The binder covers a surface made of a strand near the target's C terminus, the face of a neighbouring helix, and a looping stretch with several aromatic side chains. The target is the bacterial UPF0102 protein KBC76_10005, possibly just one domain of it, and the binder is a 72-residue minibinder. Every structure and every change in binding described here is computed, and none is measured.

Target sequence: MCPRSSREKGSIGEEIARKYLTEIGFTILDANFHARAGEIDIVAREGEELVFVEVKTAMGTTFGNPAYWVPHWKQRRIILASLTYAHRKGLAQAPMRFDVITVDPERKVFHVRDAFRA

Starting binder: MVRRFIVRYRGREYRVDARDPTDRPDSYRLPVAQALASAGDPAALDPVPFRPLPPGYTRRFAGIEVRRLRPA

The predicted pose of the binder on its target:
């Protein structure tokens, strides 16, 4: 199956992240959700939690690499988009969590659970 | 294989899971870097020694505590 044609590198890293999440027991609900306030790379469920995942592709990884960091302004946009998503899907009562997944050039996956909070 | 870590830094805990497709059970350096990035302090970490951290063990350095969880 072809990846989404609208994006190149992001689609590959996101595909790896989705496979990882599925393998560890998450259910993928949506991908590439767009709202006016922001966008969400992956929406998933782990148990009762609605999990919003930001996927970052790391290049030239070293300690302190900004590719691992989600700046506060982007955290806010992800949070606002998540509220829109939950409202549209009738899931406003579900507990929500924000995770970050980094995929490096060697396809190593690093998953920070509850990386930031609303 | 998924390695699970808890990193404590400046009064907060960060849960970091790492999967390395090469299955090299080596350094905890990258999980610590991930936690520091989430704490907004990615440049705080100077060189972390290369040493294995066995499951169930804890290591402390430079105001950071890293614990590797046992497999489920």
């Amino acid at each position: 199956m072809c990846p989404r044609s609208s994006r190149e590198k992001g689609s590959i890293g996101e595909e790896i992240a989705r496979k990882y999440l599925t393998e560890i027991g998450f259910t993928i609900l949506d991908a590439n959700f767009h709202a006016r306030a922001g966008e969400i790379d992956i929406v998933a469920r782990e148990g009762e939690e609605l999990v919003f995942v930001e996927v970052k592709t790391a290049m030239g990884t070293t300690f302190g690499n900004p590719a691992y960091w989600v700046p506060h302004w982007k955290q806010r946009r992800i949070i606002l988009a998540s509220l829109t998503y939950a409202h549209r899907k009738g899931l406003a009562q579900a507990p929500m969590r924000f995770d970050v997944i980094t995929v490096d050039p060697e396809r190593k996956v690093f998953h920070v659970r509850d990386a930031f909070r609303a | 294989m998924v390695r699970r870590f808890i990193v404590r830094y400046r009064g907060r805990e960060y849960r970091v899971d790492a999967r390395d497709p090469t299955d090299r059970p080596d350094s905890y350096r990258l999980p610590v870097a991930q936690a520091l990035a989430s704490a907004g302090d990615p440049a705080a970490l100077d060189p972390v020694p290369f040493r294995p951290l066995p499951p169930g063990y804890t290591r402390r350095f430079a105001g950071i505590e890293v614990r590797r969880l046992r497999p489920a």

Each round makes one or more swaps in the running best, which at first is the starting binder. Residues belong to the binder unless they are called the target's.

Q: Is R19L/R29K predicted to impair binding to the target?

A: No, predicted binding is left intact, and the running best stays as it is. R19, on the binder's second strand, lies against target Y20 and forms a salt bridge with target E23. Leucine gives up the bridge but keeps the Y20 contact and a backbone hydrogen bond to target V109. In the first helix, K29 rests on target F63, which R29 only grazes. Either the bridge matters little or the two swaps offset each other.

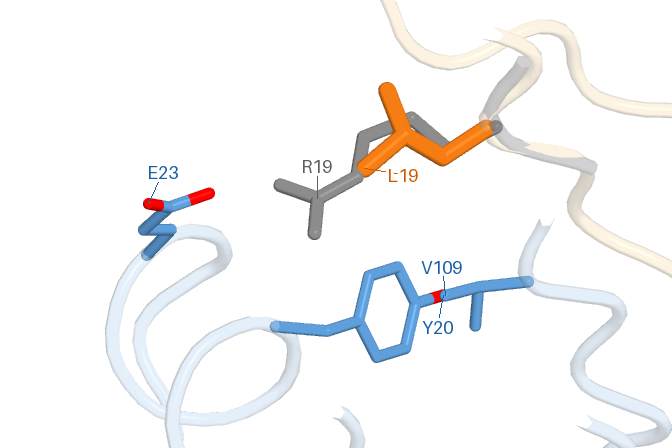
R19L beside target Y20, E23 and V109, with the old side chain in gray, the new one in orange and the target's residues in blue. These views use one predicted model apiece and draw its polar contacts as dashes; the text goes by what most predictions agree on, which may be fewer bonds.

Q: Is the L45V variant expected to bind more tightly than the running best?

A: Yes, more tightly in the model, and it becomes the running best. L45, in a loop after the first helix, presses on target F63, whereas the shorter valine hardly reaches it. Meanwhile V32 and D46 come into contact with that ring. A smaller side chain here may let its neighbours settle around F63.

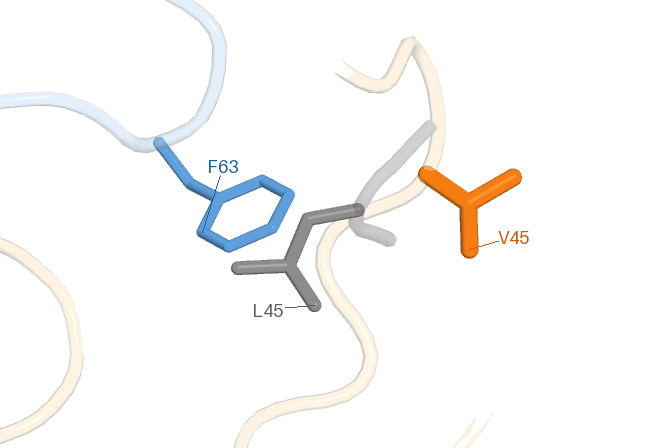
L45V beside target F63.

Q: Does D20A increase predicted binding, decrease it or leave it unchanged?

A: It decreases it sharply, and the swap is dropped. D20, in the loop just after the second strand, lies against target K108 and pairs with its positive charge. With alanine, the binder can no longer be placed reliably on the target. The salt bridge may anchor this end of the strand, though aspartate could also help shape the loop.

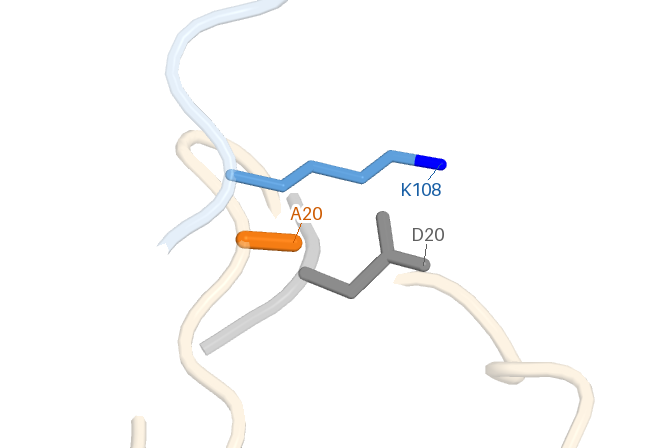
D20A beside target K108.

Q: Does V2F/R19Y improve binding in the model?

A: No, it makes predicted binding worse, and neither swap is kept. Near the N terminus, V2 brushes target Y20, and the larger phenylalanine makes only glancing contact with target Y20 and I24. Y19 keeps the contacts with target Y20 and V109 but cannot form the salt bridge to target E23. P21 also slips off target K108, and V48 off target F63. This round cannot divide the cost between the swaps.

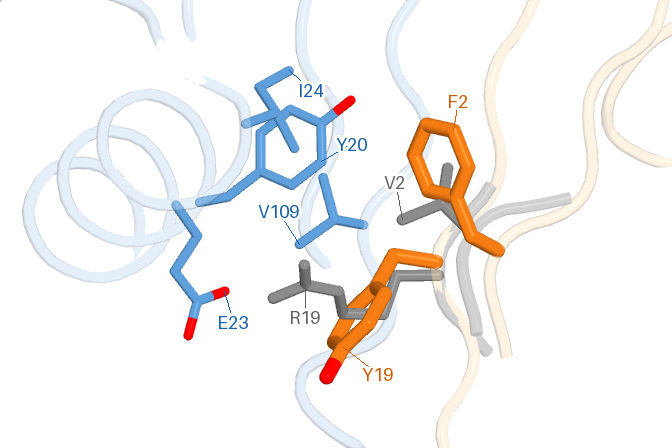
R19Y and V2F with target Y20, E23, I24 and V109.

Q: Is predicted binding lost with Q34H?

A: No, the model shows a gain, and Q34H joins the running best. Position 34, on the first helix, sits against target Y68, T102 and F110. Histidine keeps all of these neighbours, although glutamine's hydrogen bond to T102 disappears and V48 leaves target F63. A compact, flat ring may suit this aromatic site better than a flexible amide does.

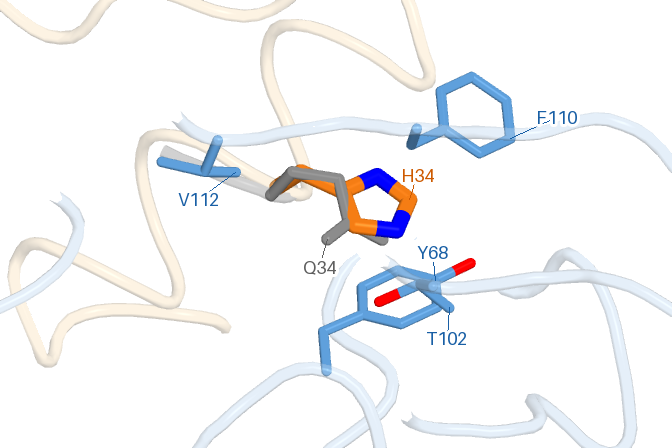
Q34H among target Y68, T102, F110 and V112.

Q: Is L30P expected to impair binding?

A: No, computed binding holds about level, and the swap is not taken up. L30 touches target T61 and F110, while proline touches only F110. Proline usually disrupts a helix but is often accepted near its start, which may explain the tolerance here. The T61 contact appears dispensable.

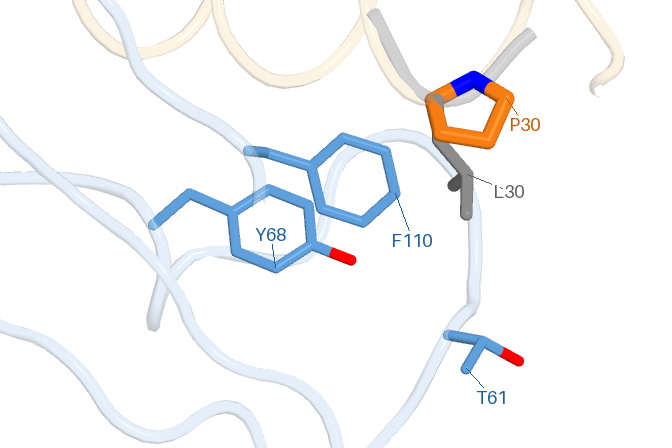
L30P near target T61, Y68 and F110.

Q: Does the model have the A18V variant binding more tightly than the running best?

A: No, about as tightly, so the running best keeps alanine. Both side chains meet target F110 from the second strand. Valine is well suited to strands and offers more nonpolar surface, but it gains no new partner, and H34 loses touch with target T102.

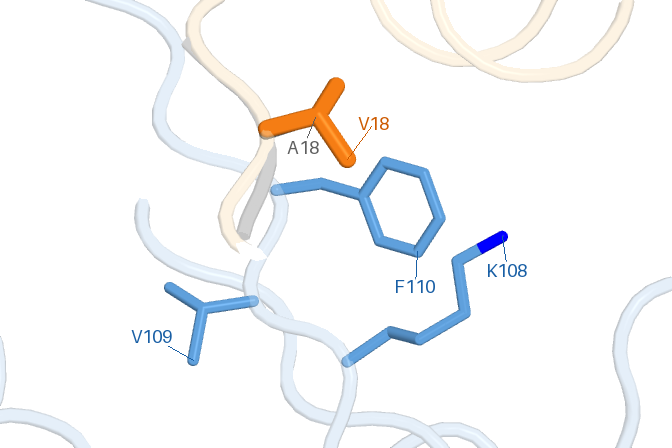
A18V alongside target K108, V109 and F110.

Q: How should the predicted effect of H34R be classed: increased, decreased or unchanged binding?

A: Greatly decreased, and histidine stays. H34 nestles against target Y68, T102 and F110, but the arginine variant yields no dependable bound arrangement. A long, charged side chain is probably hard to accommodate in a largely nonpolar site that accepts glutamine and favors histidine.

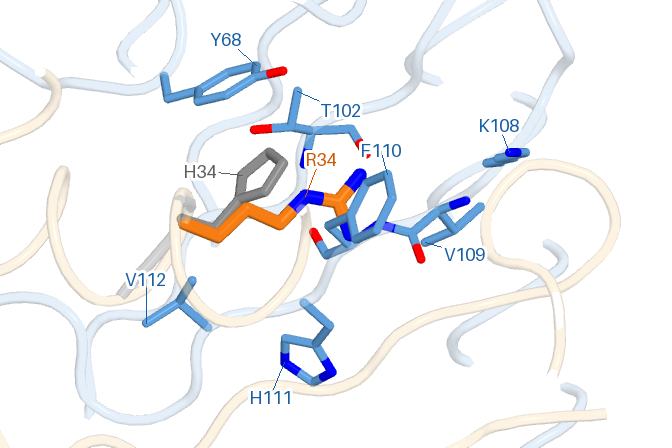
H34R, with the variant laid onto the earlier design's pose, near target Y68, T102, F110 and V112.

Q: Does A37R improve predicted binding?

A: No, it makes it far worse, and the swap is discarded. A37, on the first helix, lies against target Y68. Arginine reaches target G64 and W69 as well, and V45 moves onto target F63. However, V32 and L36 come away from F63, and A33 from Y68. The bulky side chain seems to prop the helix off the aromatic patch, so its extra contacts come at the expense of the surrounding fit.

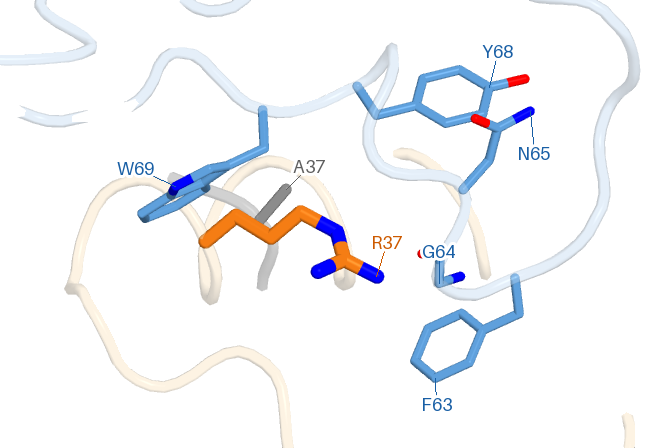
A37R with target F63, G64, Y68 and W69.

Q: Does the model lose binding with R29L?

A: No, predicted binding is preserved, and the running best is unchanged. In this design R29 leans on target F63, plausibly through the nonpolar stem of its side chain. Leucine only skims the ring, and D46 loses its contact there too. Neither these contacts nor the charge at position 29 appears essential.

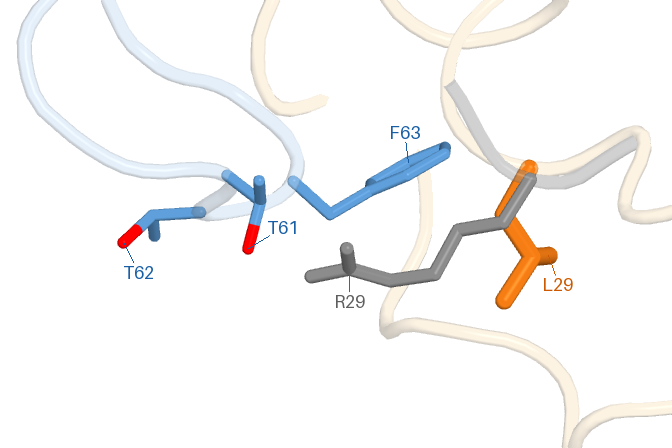
R29L near target T61, T62 and F63.

Q: Is A33Y/P42M predicted to impair binding?

A: Yes, severely, and both swaps are dropped. A33 fits against target F63 and Y68. P42, in the loop after the helix, touches target G64 and shares a backbone hydrogen bond with it. The variant has no trustworthy placement on the target. Tyrosine may be too large for the space, or losing proline may loosen the loop, and the two effects cannot be separated.

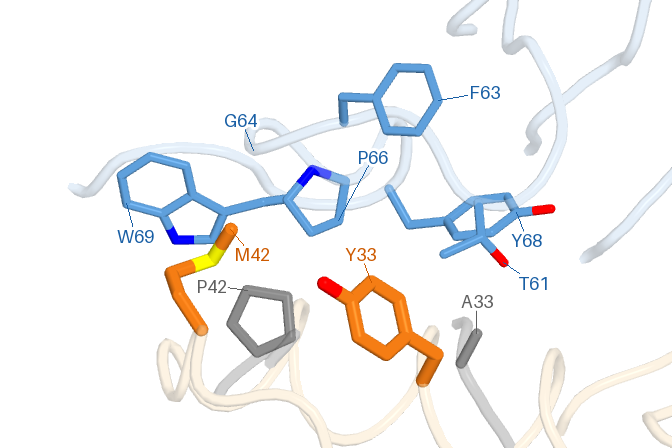
A33Y and P42M with target F63, G64, Y68 and W69.

Q: Is the R8E/F50E variant expected to bind more tightly than the running best?

A: Yes, it is predicted to bind more tightly, and both swaps are carried forward. Neither position 8, on the first strand, nor position 50, in a loop, has a lasting contact with the target before or after. Elsewhere, P42 meets target W69 and V48 returns to target F63. Added negative charge might suit the basic residues on this face of the target, but the contacts at the swapped positions do not explain the gain.

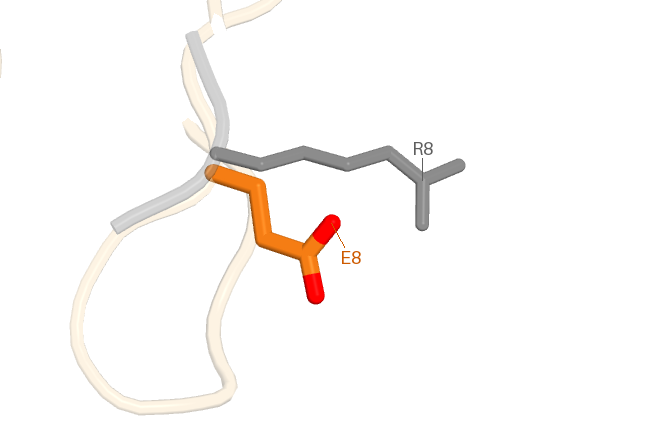
R8E, with no target residue close enough to be drawn.

Q: With A18V/S38A, is computed binding increased, decreased or unchanged?

A: Increased, and this variant becomes the running best. V18 keeps the contact with target F110. On the first helix, S38 barely reaches target V112 and A115, whereas alanine sits against A115, a nonpolar partner. R24 gains a salt bridge to target E106, and R15 is no longer near the like charge of target R97. P31 leaves target F110, and P42 leaves target W69. The earlier neutral result for A18V hints that S38A matters, but the background differs and S38A is not tested alone.

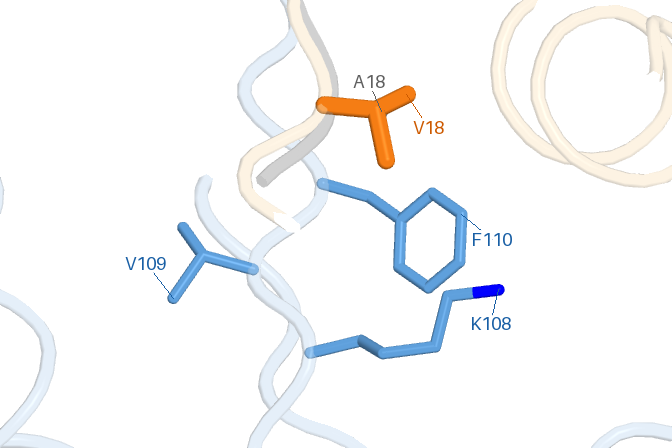
A18V next to target K108, V109 and F110.

Q: Is D17N predicted to improve binding?

A: No, predicted binding worsens, and aspartate stays. D17, on the second strand, makes a backbone hydrogen bond to target H111 and a salt bridge to target R113. Asparagine keeps the backbone bond and adds a hydrogen bond to target Y20, but loses the bridge. V32 and L36 also leave target F63, and H34 leaves target T102. Since the two side chains are similar in size, the missing charge is the likely cause.

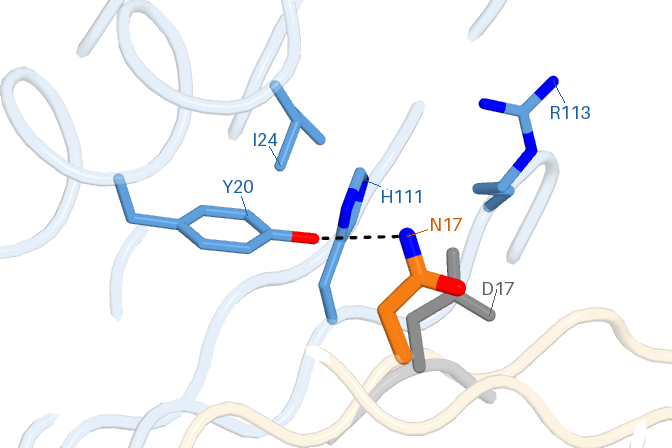
D17N with target Y20, I24, H111 and R113.

Q: Is binding expected to be lost with R68H?

A: No, it is preserved in the model, and the swap is not adopted. Position 68 lies on the binder's fourth strand, where neither residue has a steady partner on the target. V48 drifts off target F63 with no evident cost.

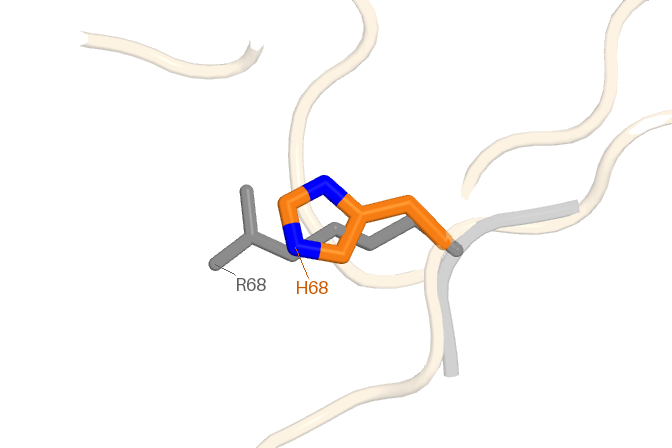
R68H, with no target residue near enough to be shown.

Q: Does I6V/R19Y impair computed binding?

A: No, it is left intact in the prediction, and the running best stands. Position 6, on the first strand, makes no steady contact with the target either way. Y19 retains the packing on target Y20 and V109 and the backbone bond to V109, while the salt bridge to target E23 goes. P42 gains a contact with target G64. As with leucine here, the bridge seems expendable. That casts suspicion on V2F in the earlier pairing, although V2F is not tested alone.

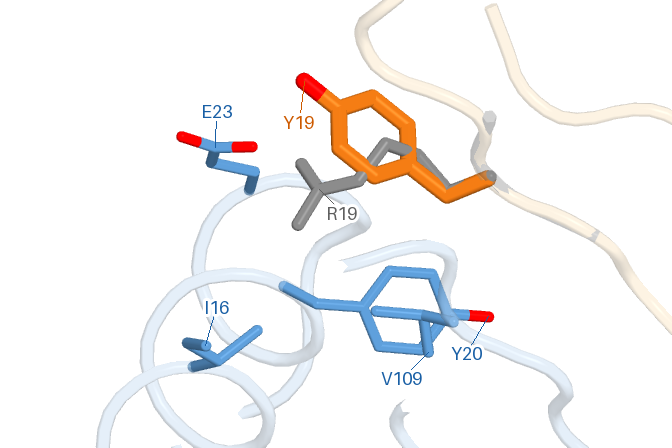
R19Y with target I16, Y20, E23 and V109.

Q: Does the model have the D17N/R24D variant binding more tightly than the running best?

A: No, less tightly, and neither swap is kept. N17 again keeps its backbone bond to target H111 and trades the salt bridge with target R113 for a hydrogen bond to target Y20. In the loop before the first helix, D24 loses the bridge that R24 makes to target E106, which shares aspartate's negative charge. V32 and L36 again leave target F63. D17N alone already lowers predicted binding, so any added cost from R24D is unclear.

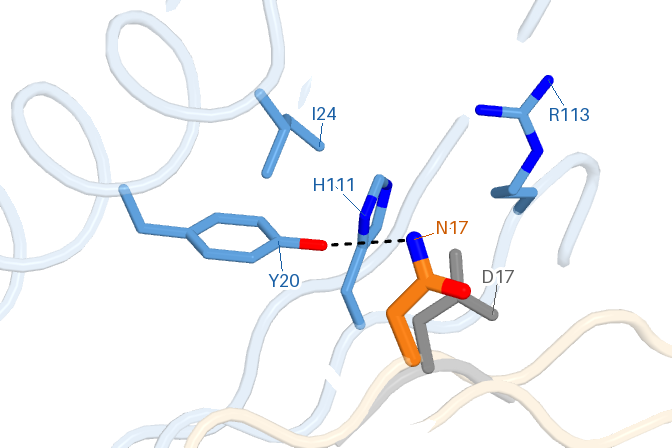
D17N near target Y20, I24, H111 and R113.

The best design overall carries R8E/A18V/Q34H/S38A/L45V/F50E. It is predicted to bind far better than the starting binder, and its interface is modelled with confidence.

Final binder: MVRRFIVEYRGREYRVDVRDPTDRPDSYRLPVAHALAAAGDPAAVDPVPERPLPPGYTRRFAGIEVRRLRPA

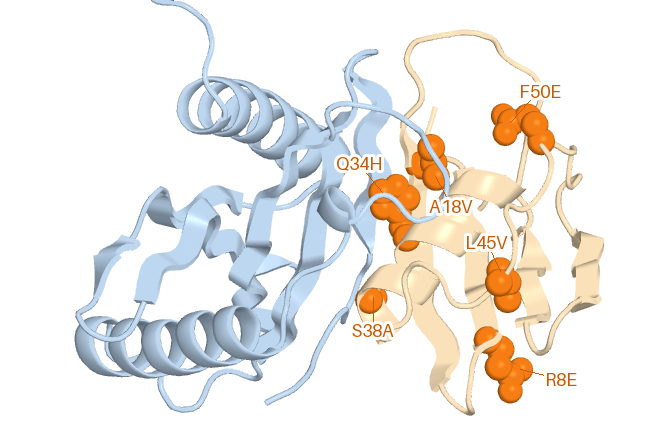
The whole final complex, with the target in pale blue, the binder in pale orange and the side chains that differ from the start as orange spheres.

The predictions favor a binder that grips this target in two ways. The first is a strand whose backbone pairs with target V109, H111 and R113 through positions 19, 17 and 15. Aspartate is preferred at 17, facing target R113, and at 20, just beyond the strand, facing target K108. Alanine or valine serves at 18 against target F110, and position 19 appears to accept other large side chains against target Y20.

The second is a helix lying close against target F63, Y68, W69 and F110. The predictions favor histidine at 34, alanine at 37 and the smaller valine at 45 in the following loop, with V32 and L36 resting on F63. A33 and P42 are best kept, though they are changed only together, and A38 and the glutamates at 8 and 50 are supported only as parts of paired swaps. Positions 29, 30 and 68 tolerate the replacements tried. What the predictions disfavor most clearly is removing the negative charge at 17 or 20, or putting arginine at 34 or 37, where the helix meets the target's aromatic rings.